# Changing a minibinder against a Lactobacillales acetyltransferase

The target was an acetyltransferase from Lactobacillales.

Target sequence: MSNYKNRQLLNEINSSNIEQSEKNQKIKELLNVNENLYVTIESPFYFDCGTNIHFSGFFHANMNCTFLDYGDIFFGKNVILGPGVSIYTVNHSLEPAKRFSLEAGTVTIGDNVWIGGSSVINPGITVGNNSVIASGSVVTKSVPENVLVGGNPAKIIKIL

Starting binder: SEEAEIIRATLRELMALRNRIRENYGSDDDDDDDDDDDEEYEEGMEFIANMFKAIEAVLEELA

Structure prediction before any mutation:
């Protein structure tokens, strides 16, 4: 299915006046999520492609999340996102001669991760297992396992 | 402190999220026999509870 058709279907889901459980079933179908996985994404939400977001288990995202999935986004099991979280896998090149080219950077979110609301995950970032991104954080460097990070740019606040 | 306030905000969001997940799933009155994902849901809810305790402990150390 073309990216344009996927975004049309997304817009229909986001604007529909149907129950959340029914929306969620349509969302899982749109994103080709394995039916056996407990995956919930509250609408509205946004993506570039809709084909490059991968789930491994329990997942819940609150409303207004954005997944720029030109590159791949991998979620481990037991991942929860607060409202308005943005995960970016694409940038324009920093080299002026390549400015109009897109560069993809895979984002990998490990197991047992909480990403607080209004946080931003930049391209190419790995968030290690059992880590927490405090609300309002901008993650510019990969996050090791078992830490709480926060701020813009995000820094380790505590080892968990 | 500034860190403590960030952590308090994060805890409030986690609590609200836990409540929303329970409201969306935990009703036995749905008459939905889709029991196959109950174990995954329960594991997810246990994860959320453990995360809440861990973050709460951090907040107590900063206070």
């Amino acid at each position: 299915m073309s990216n344009y058709k996927n975004r049309q279907l997304l817009n229909e889901i986001n604007s529909s006046n149907i129950e959340q459980s029914e929306k969620n079933q349509k969302i899982k179908e749109l994103l080709n999520v394995n039916e056996n996985l407990y995956v919930t994404i509250e609408s509205p939400f946004y993506f570039d492609c809709g084909t490059n977001i991968h789930f491994s288990g329990f997942f819940h995202a609150n409303m207004n999340c954005t997944f720029l999935d030109y590159g791949d986004i991998f979620f481990g099991k037991n991942v929860i996102l607060g409202p308005g979280v943005s995960i970016y896998t694409v940038n324009h090149s920093l080299e002026p001669a390549k400015r109009f080219s897109l560069e993809a950077g895979t984002v990998t979110i490990g197991d047992n991760v909480w990403i607080g609301g209004s946080s931003v995950i930049n391209p190419g970032i790995t968030v290690g297992n059992n880590s927490v991104i405090a609300s309002g954080s901008v993650v510019t460097k990969s996050v090791p396992e078992n830490v709480l990070v926060g701020g813009n740019p995000a820094k380790i606040i505590k080892i968990l | 402190s500034e860190e403590a306030e960030i952590i308090r905000a994060t805890l409030r969001e986690l609590m609200a999220l836990r409540n929303r997940i329970r409201e969306n799933y935990g009703s036995d009155d749905d008459d939905d026999d889709d029991d196959d994902d109950d174990e995954e849901y329960e594991e997810g809810m246990e994860f959320i509870a453990n995360m809440f305790k861990a973050i709460e402990a951090v907040l107590e150390e900063l206070a």

All structures and effects on binding here came from computer predictions, and none was measured.

## Step 1: E40L/F47M

E40L/F47M lowered predicted affinity, so the starting design remained the running best. The binder's Glu40 had hydrogen-bonded to the backbone of target Tyr38 and Phe58, while its Phe47 lay against target Asn78, Ile80, Asn112 and Val113. Leucine cannot make those bonds and methionine lacks a flat ring, so either loss could have mattered. The variant could not be placed reliably on the target.

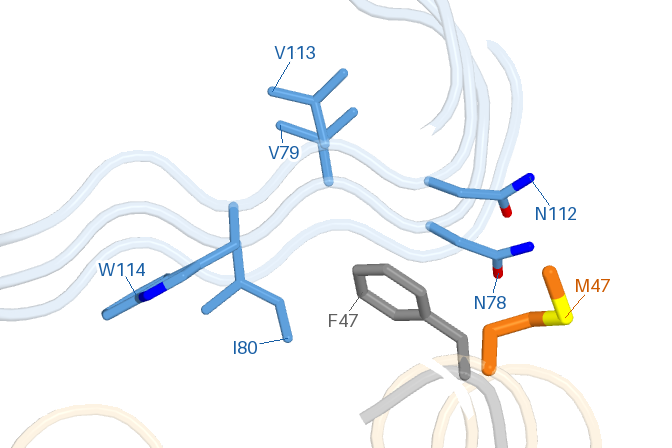
F47M near target Asn78, Ile80 and Asn112, with the old side chain gray, the new one orange and target residues blue. Dashes in these pictures mark polar contacts in a single prediction; the text goes by what most predictions agree on, which may be fewer bonds.

## Step 2: D37I/E40Q/I55L

Predicted affinity rose sharply with D37I/E40Q/I55L, which became the running best. The binder's Asp37 had only grazed the target, whereas Ile37 settled against target Asn36, Leu37 and Tyr38. Gln40 hydrogen-bonded to the backbone of Asn36 and Tyr38 in that same loop. Binder Leu55 kept isoleucine's contact with target Leu148 but lost Val132 and Leu160. A better grip on the loop was a plausible explanation, though no change was tested alone.

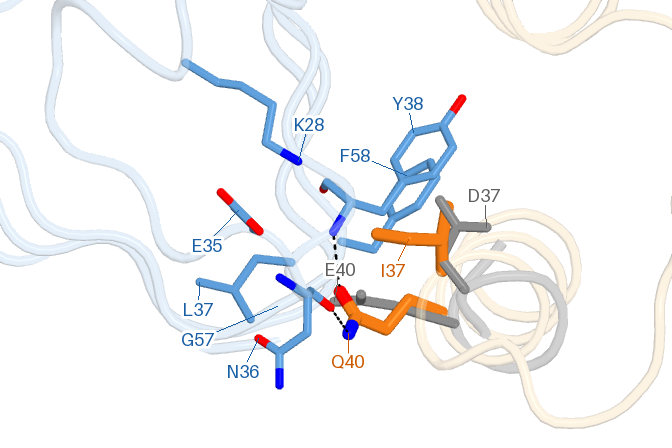
E40Q and D37I beside target Asn36, Leu37, Tyr38 and Phe58.

## Step 3: Y41M/M51V

The Y41M/M51V variant underperformed the running best in silico. Binder Met41 still met target Tyr38, as tyrosine had, but the short Val51 hardly reached target Val132. Binder Leu17 and Ile21 also lost contact with target Asn62 and Phe58, respectively. Looser packing may have outweighed a new contact between binder Phe47 and target Trp114.

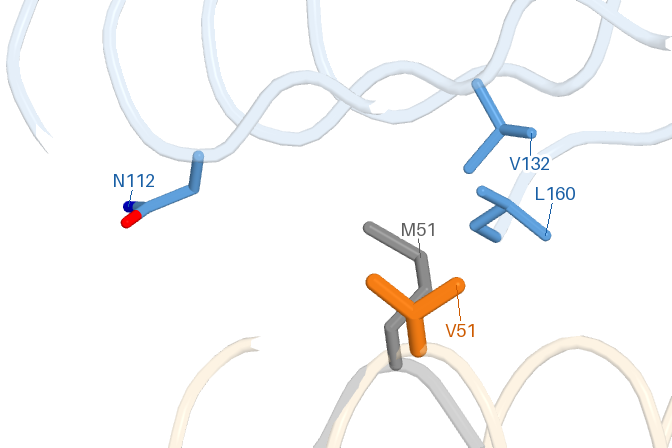
M51V near target Asn112, Val132 and Leu160.

## Step 4: I21S/M51A

With I21S/M51A, predicted affinity fell steeply. The binder's Ile21 had rested on target Phe58 and His60; serine instead hydrogen-bonded to target Tyr38. Binder Ala51 lost methionine's hold on target Val132. Both changes removed nonpolar bulk, which the new hydrogen bonds apparently could not replace.

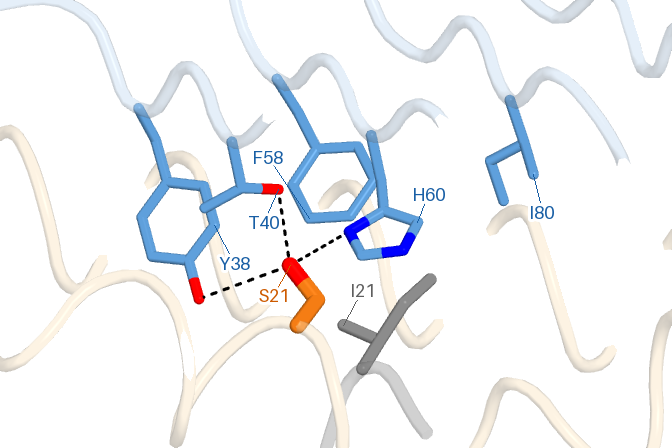
I21S among target Tyr38, Phe58 and His60.

## Step 5: L14M/N24L

L14M/N24L increased predicted affinity and was carried forward. Binder Met14 stayed on target Trp114, as leucine had. Binder Leu24 exchanged asparagine's hydrogen bond to target Glu42 for packing against Gln20 and Glu42, both of which have carbon-rich stems that leucine can cover. That burial may have helped, as may a new contact between binder Met51 and target Asn130.

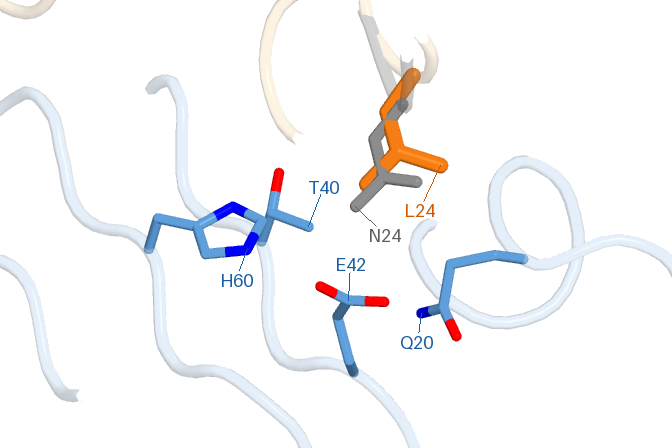
N24L next to target Gln20 and Glu42.

## Step 6: G44A/M51N

Predicted affinity was essentially unchanged by G44A/M51N, and the pair was not kept. Binder Ala44 leaned on target Phe58, which glycine had only brushed, and binder Glu43 gained a salt bridge to target Lys77. Meanwhile, binder Asn51 largely withdrew from target Asn130 and Val132, and binder Leu55 left target Leu148. Gains and losses may have cancelled.

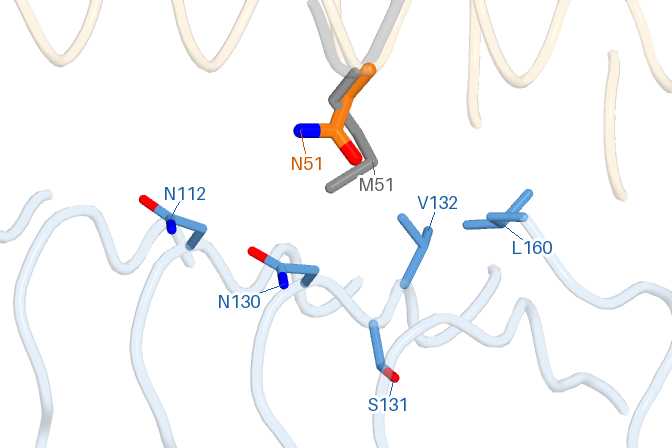
M51N near target Asn130 and Val132.

## Step 7: A9V/Q40V

A9V/Q40V brought a decrease in predicted affinity. Binder position 9 scarcely touched target Ser135 with either side chain. Binder Val40 sat against target Tyr38, Gly57 and Phe58 but gave up glutamine's hydrogen bonds to the loop backbone. Their loss seemed the likelier cause, since backbone groups covered by a binder benefit from a polar partner.

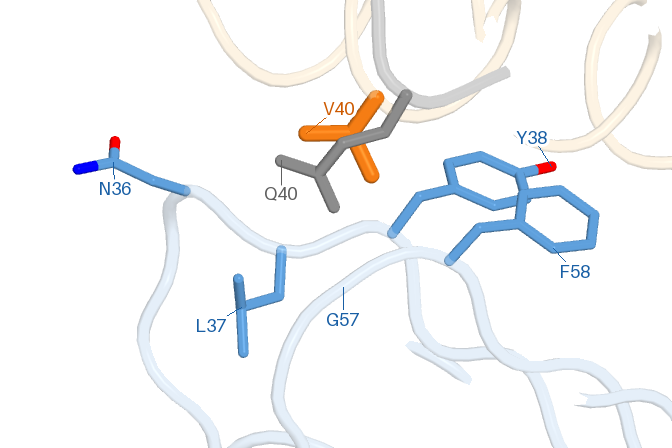
Q40V beside target Asn36, Tyr38, Gly57 and Phe58.

## Step 8: I37L/G44E

The I37L/G44E design underperformed in silico by a wide margin. Despite being isoleucine's isomer, the binder's Leu37 made no lasting contact with the target loop from Asn36 to Tyr38. Binder Glu44 pressed against target Phe58, Asn78 and Ile80, bringing a charge to a largely nonpolar spot that glycine had left open. Either could have been costly.

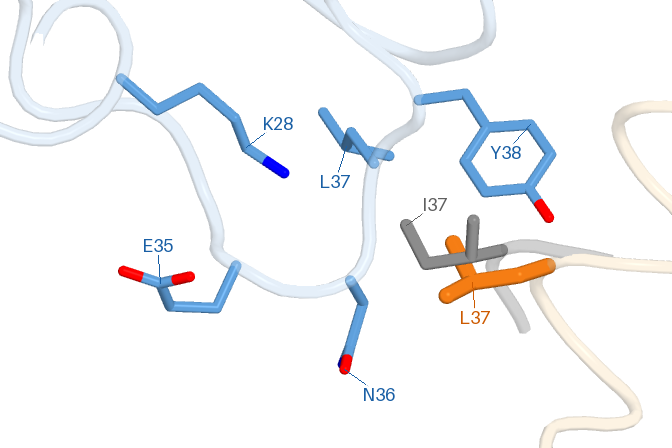
I37L by target Asn36, Leu37 and Tyr38.

## Step 9: D28N/M51W

Predicted affinity dropped with D28N/M51W. In the binder's loop, Asn28 lost aspartate's marginal contact with target Ser21. Binder Trp51 reached much further than methionine, touching target Ile80, Asn112, Val113, Trp114 and Val132 and hydrogen-bonding to the Asn112 backbone. However, binder Leu17 and Phe47 both lost target Ile80, suggesting that the large ring displaced its neighbors.

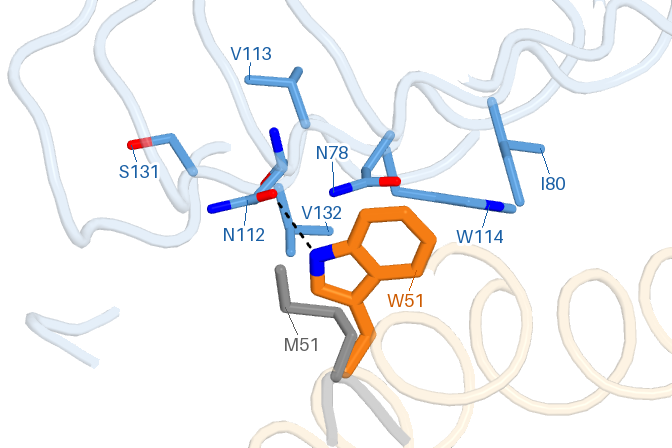
M51W among target Ile80, Asn112, Trp114 and Val132.

## Step 10: I21M/L24D

After I21M/L24D, predicted affinity decreased. Binder Met21 kept target Phe58 but let go of His60. Binder Asp24 abandoned leucine's contacts with target Gln20 and Glu42, perhaps because it was shorter and shared the glutamate's negative charge.

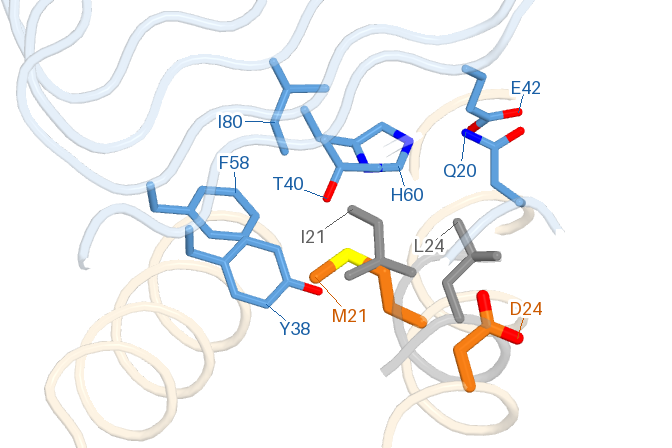
I21M and L24D near target Gln20, Glu42, Phe58 and His60.

## Step 11: I21W/I48F

I21W/I48F fell short of the running best in silico. Binder Trp21 held target His60 but lost Phe58, so again a replacement covered less of the pair than isoleucine had. Binder Phe48 touched the same target residues as before, Ile80 and Trp114, while binder Leu17 lost target Asn62 and Ile80. The added rings may have crowded this patch.

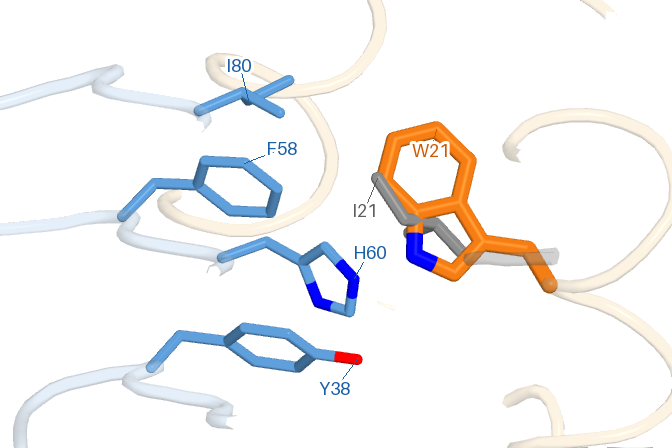
I21W near target Phe58, His60 and Ile80.

## Step 12: L24F/G44R

A large fall in predicted affinity followed L24F/G44R. Binder Phe24 added target Thr40 and His60 to leucine's contacts, and binder Arg44 stretched across target Tyr38 and Phe58. At the same time, binder Ile21 lost target Phe58 and binder Ile37 lost target Asn36. As in step 8, a long, charged residue at position 44 may have disturbed nearby packing.

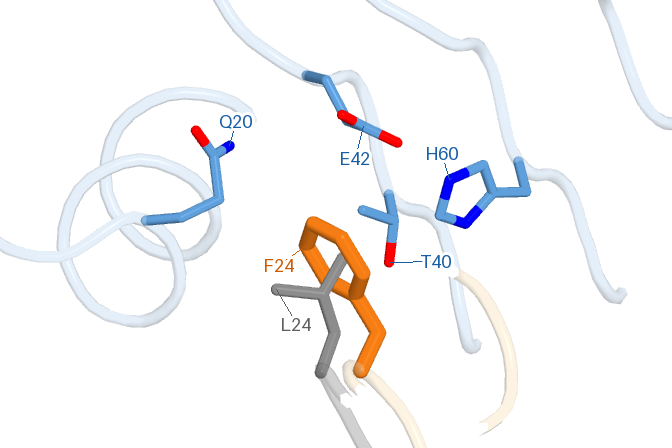
L24F among target Gln20, Thr40, Glu42 and His60.

## Step 13: Q40L/E43I/I48L

Predicted affinity fell markedly with Q40L/E43I/I48L. The binder's Gln40 had bonded to the target loop, its Glu43 had skimmed target Asn78, and its Ile48 had lain on target Ile80 and Trp114. No dependable binding pose emerged, so new contacts could not explain the result. Leucine at position 40 had accompanied similar uncertainty in step 1, hinting at a need for hydrogen bonding there.

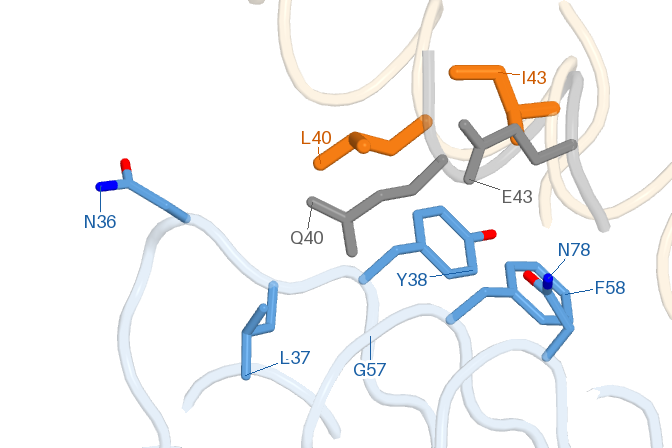
Q40L and E43I near target Asn36, Tyr38, Phe58 and Asn78.

## Step 14: L17F/Q40Y/F47Y

L17F/Q40Y/F47Y greatly underperformed in silico, and its placement on the target was uncertain. Binder Leu17 had fitted among target His60, Asn62, Ile80 and Trp114, with binder Phe47 sharing the last two. Enlarging both might have overfilled the site, and binder Tyr40 lacked glutamine's amide for the loop backbone. These possibilities could not be separated.

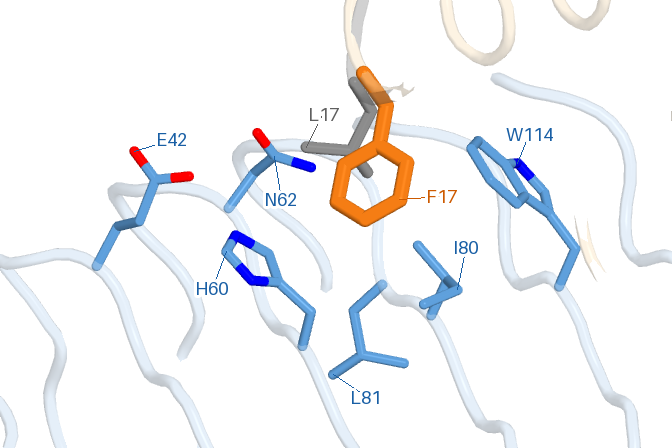
L17F among target His60, Asn62, Ile80 and Trp114.

## Step 15: I7T/L17I

Predicted affinity rose with I7T/L17I, making it the running best. Binder Thr7 preserved isoleucine's contact with target Leu148. Binder Ile17 retained only target Trp114 of leucine's partners, but binder Thr10 gained target Ala134 and binder Glu13 gained target Gly116. The first helix may have seated itself better, though the contacts did not clearly explain the gain.

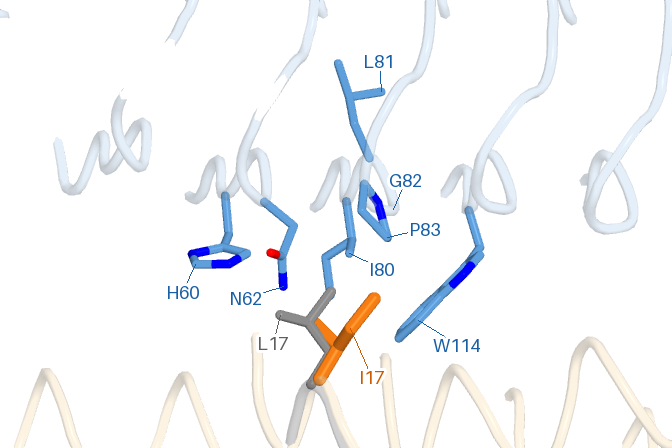
L17I near target His60, Asn62, Ile80 and Trp114.

## Step 16: D28E/Y41F/M51F

D28E/Y41F/M51F reduced predicted affinity. Binder Glu28 met target Ser21 more fully than aspartate had, and binder Phe41 remained on target Tyr38. Binder Phe51 added target Asn112, Val113 and Trp114 to methionine's contacts, but binder Phe47 lost Trp114. As in step 9, a ring at position 51 appeared to compete with Phe47.

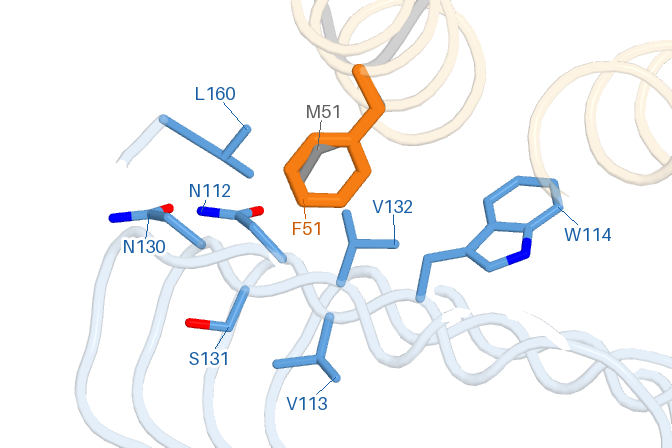
M51F among target Asn112, Val113, Trp114 and Val132.

## The final design

The best design overall came from step 15 and carried I7T/L14M/L17I/N24L/D37I/E40Q/I55L. It far outperformed the starting binder in silico, and its interface was predicted with confidence.

Final sequence: SEEAEITRATLREMMAIRNRIRELYGSDDDDDDDDDIDEQYEEGMEFIANMFKALEAVLEELA

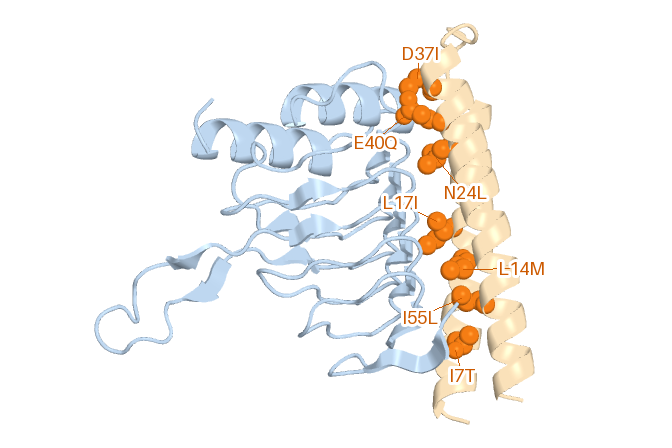
The final complex, with the target pale blue, the binder pale orange and side chains that differ from the start shown as orange spheres.

## What this target wants

The predictions favored moderately sized hydrophobic side chains over the central patch: binder Met14, Ile17, Phe47 and Ile48 around target Trp114, Ile21 across target Phe58 and His60, and Met51 and Leu55 at target Val132. At the edges, they favored binder Ile37 and Gln40 on the target loop from Asn36 to Tyr38, and binder Leu24 on target Gln20 and Glu42. Because changes always came in groups, each single-position preference was an inference.

Polar contacts completed the modelled interface, though these positions were never varied. Binder Thr10 and Glu13 hydrogen-bonded to target Ser135, while binder Arg20 and Glu61 formed salt bridges with target Glu42 and Lys158, respectively.

The predictions argued against long, charged residues at binder position 44, aromatic rings at 51, replacing Ile21 or Ile37, and giving up Gln40's backbone hydrogen bonds. They favored side chains that left their neighbors' contacts intact over larger ones that simply touched more of the target.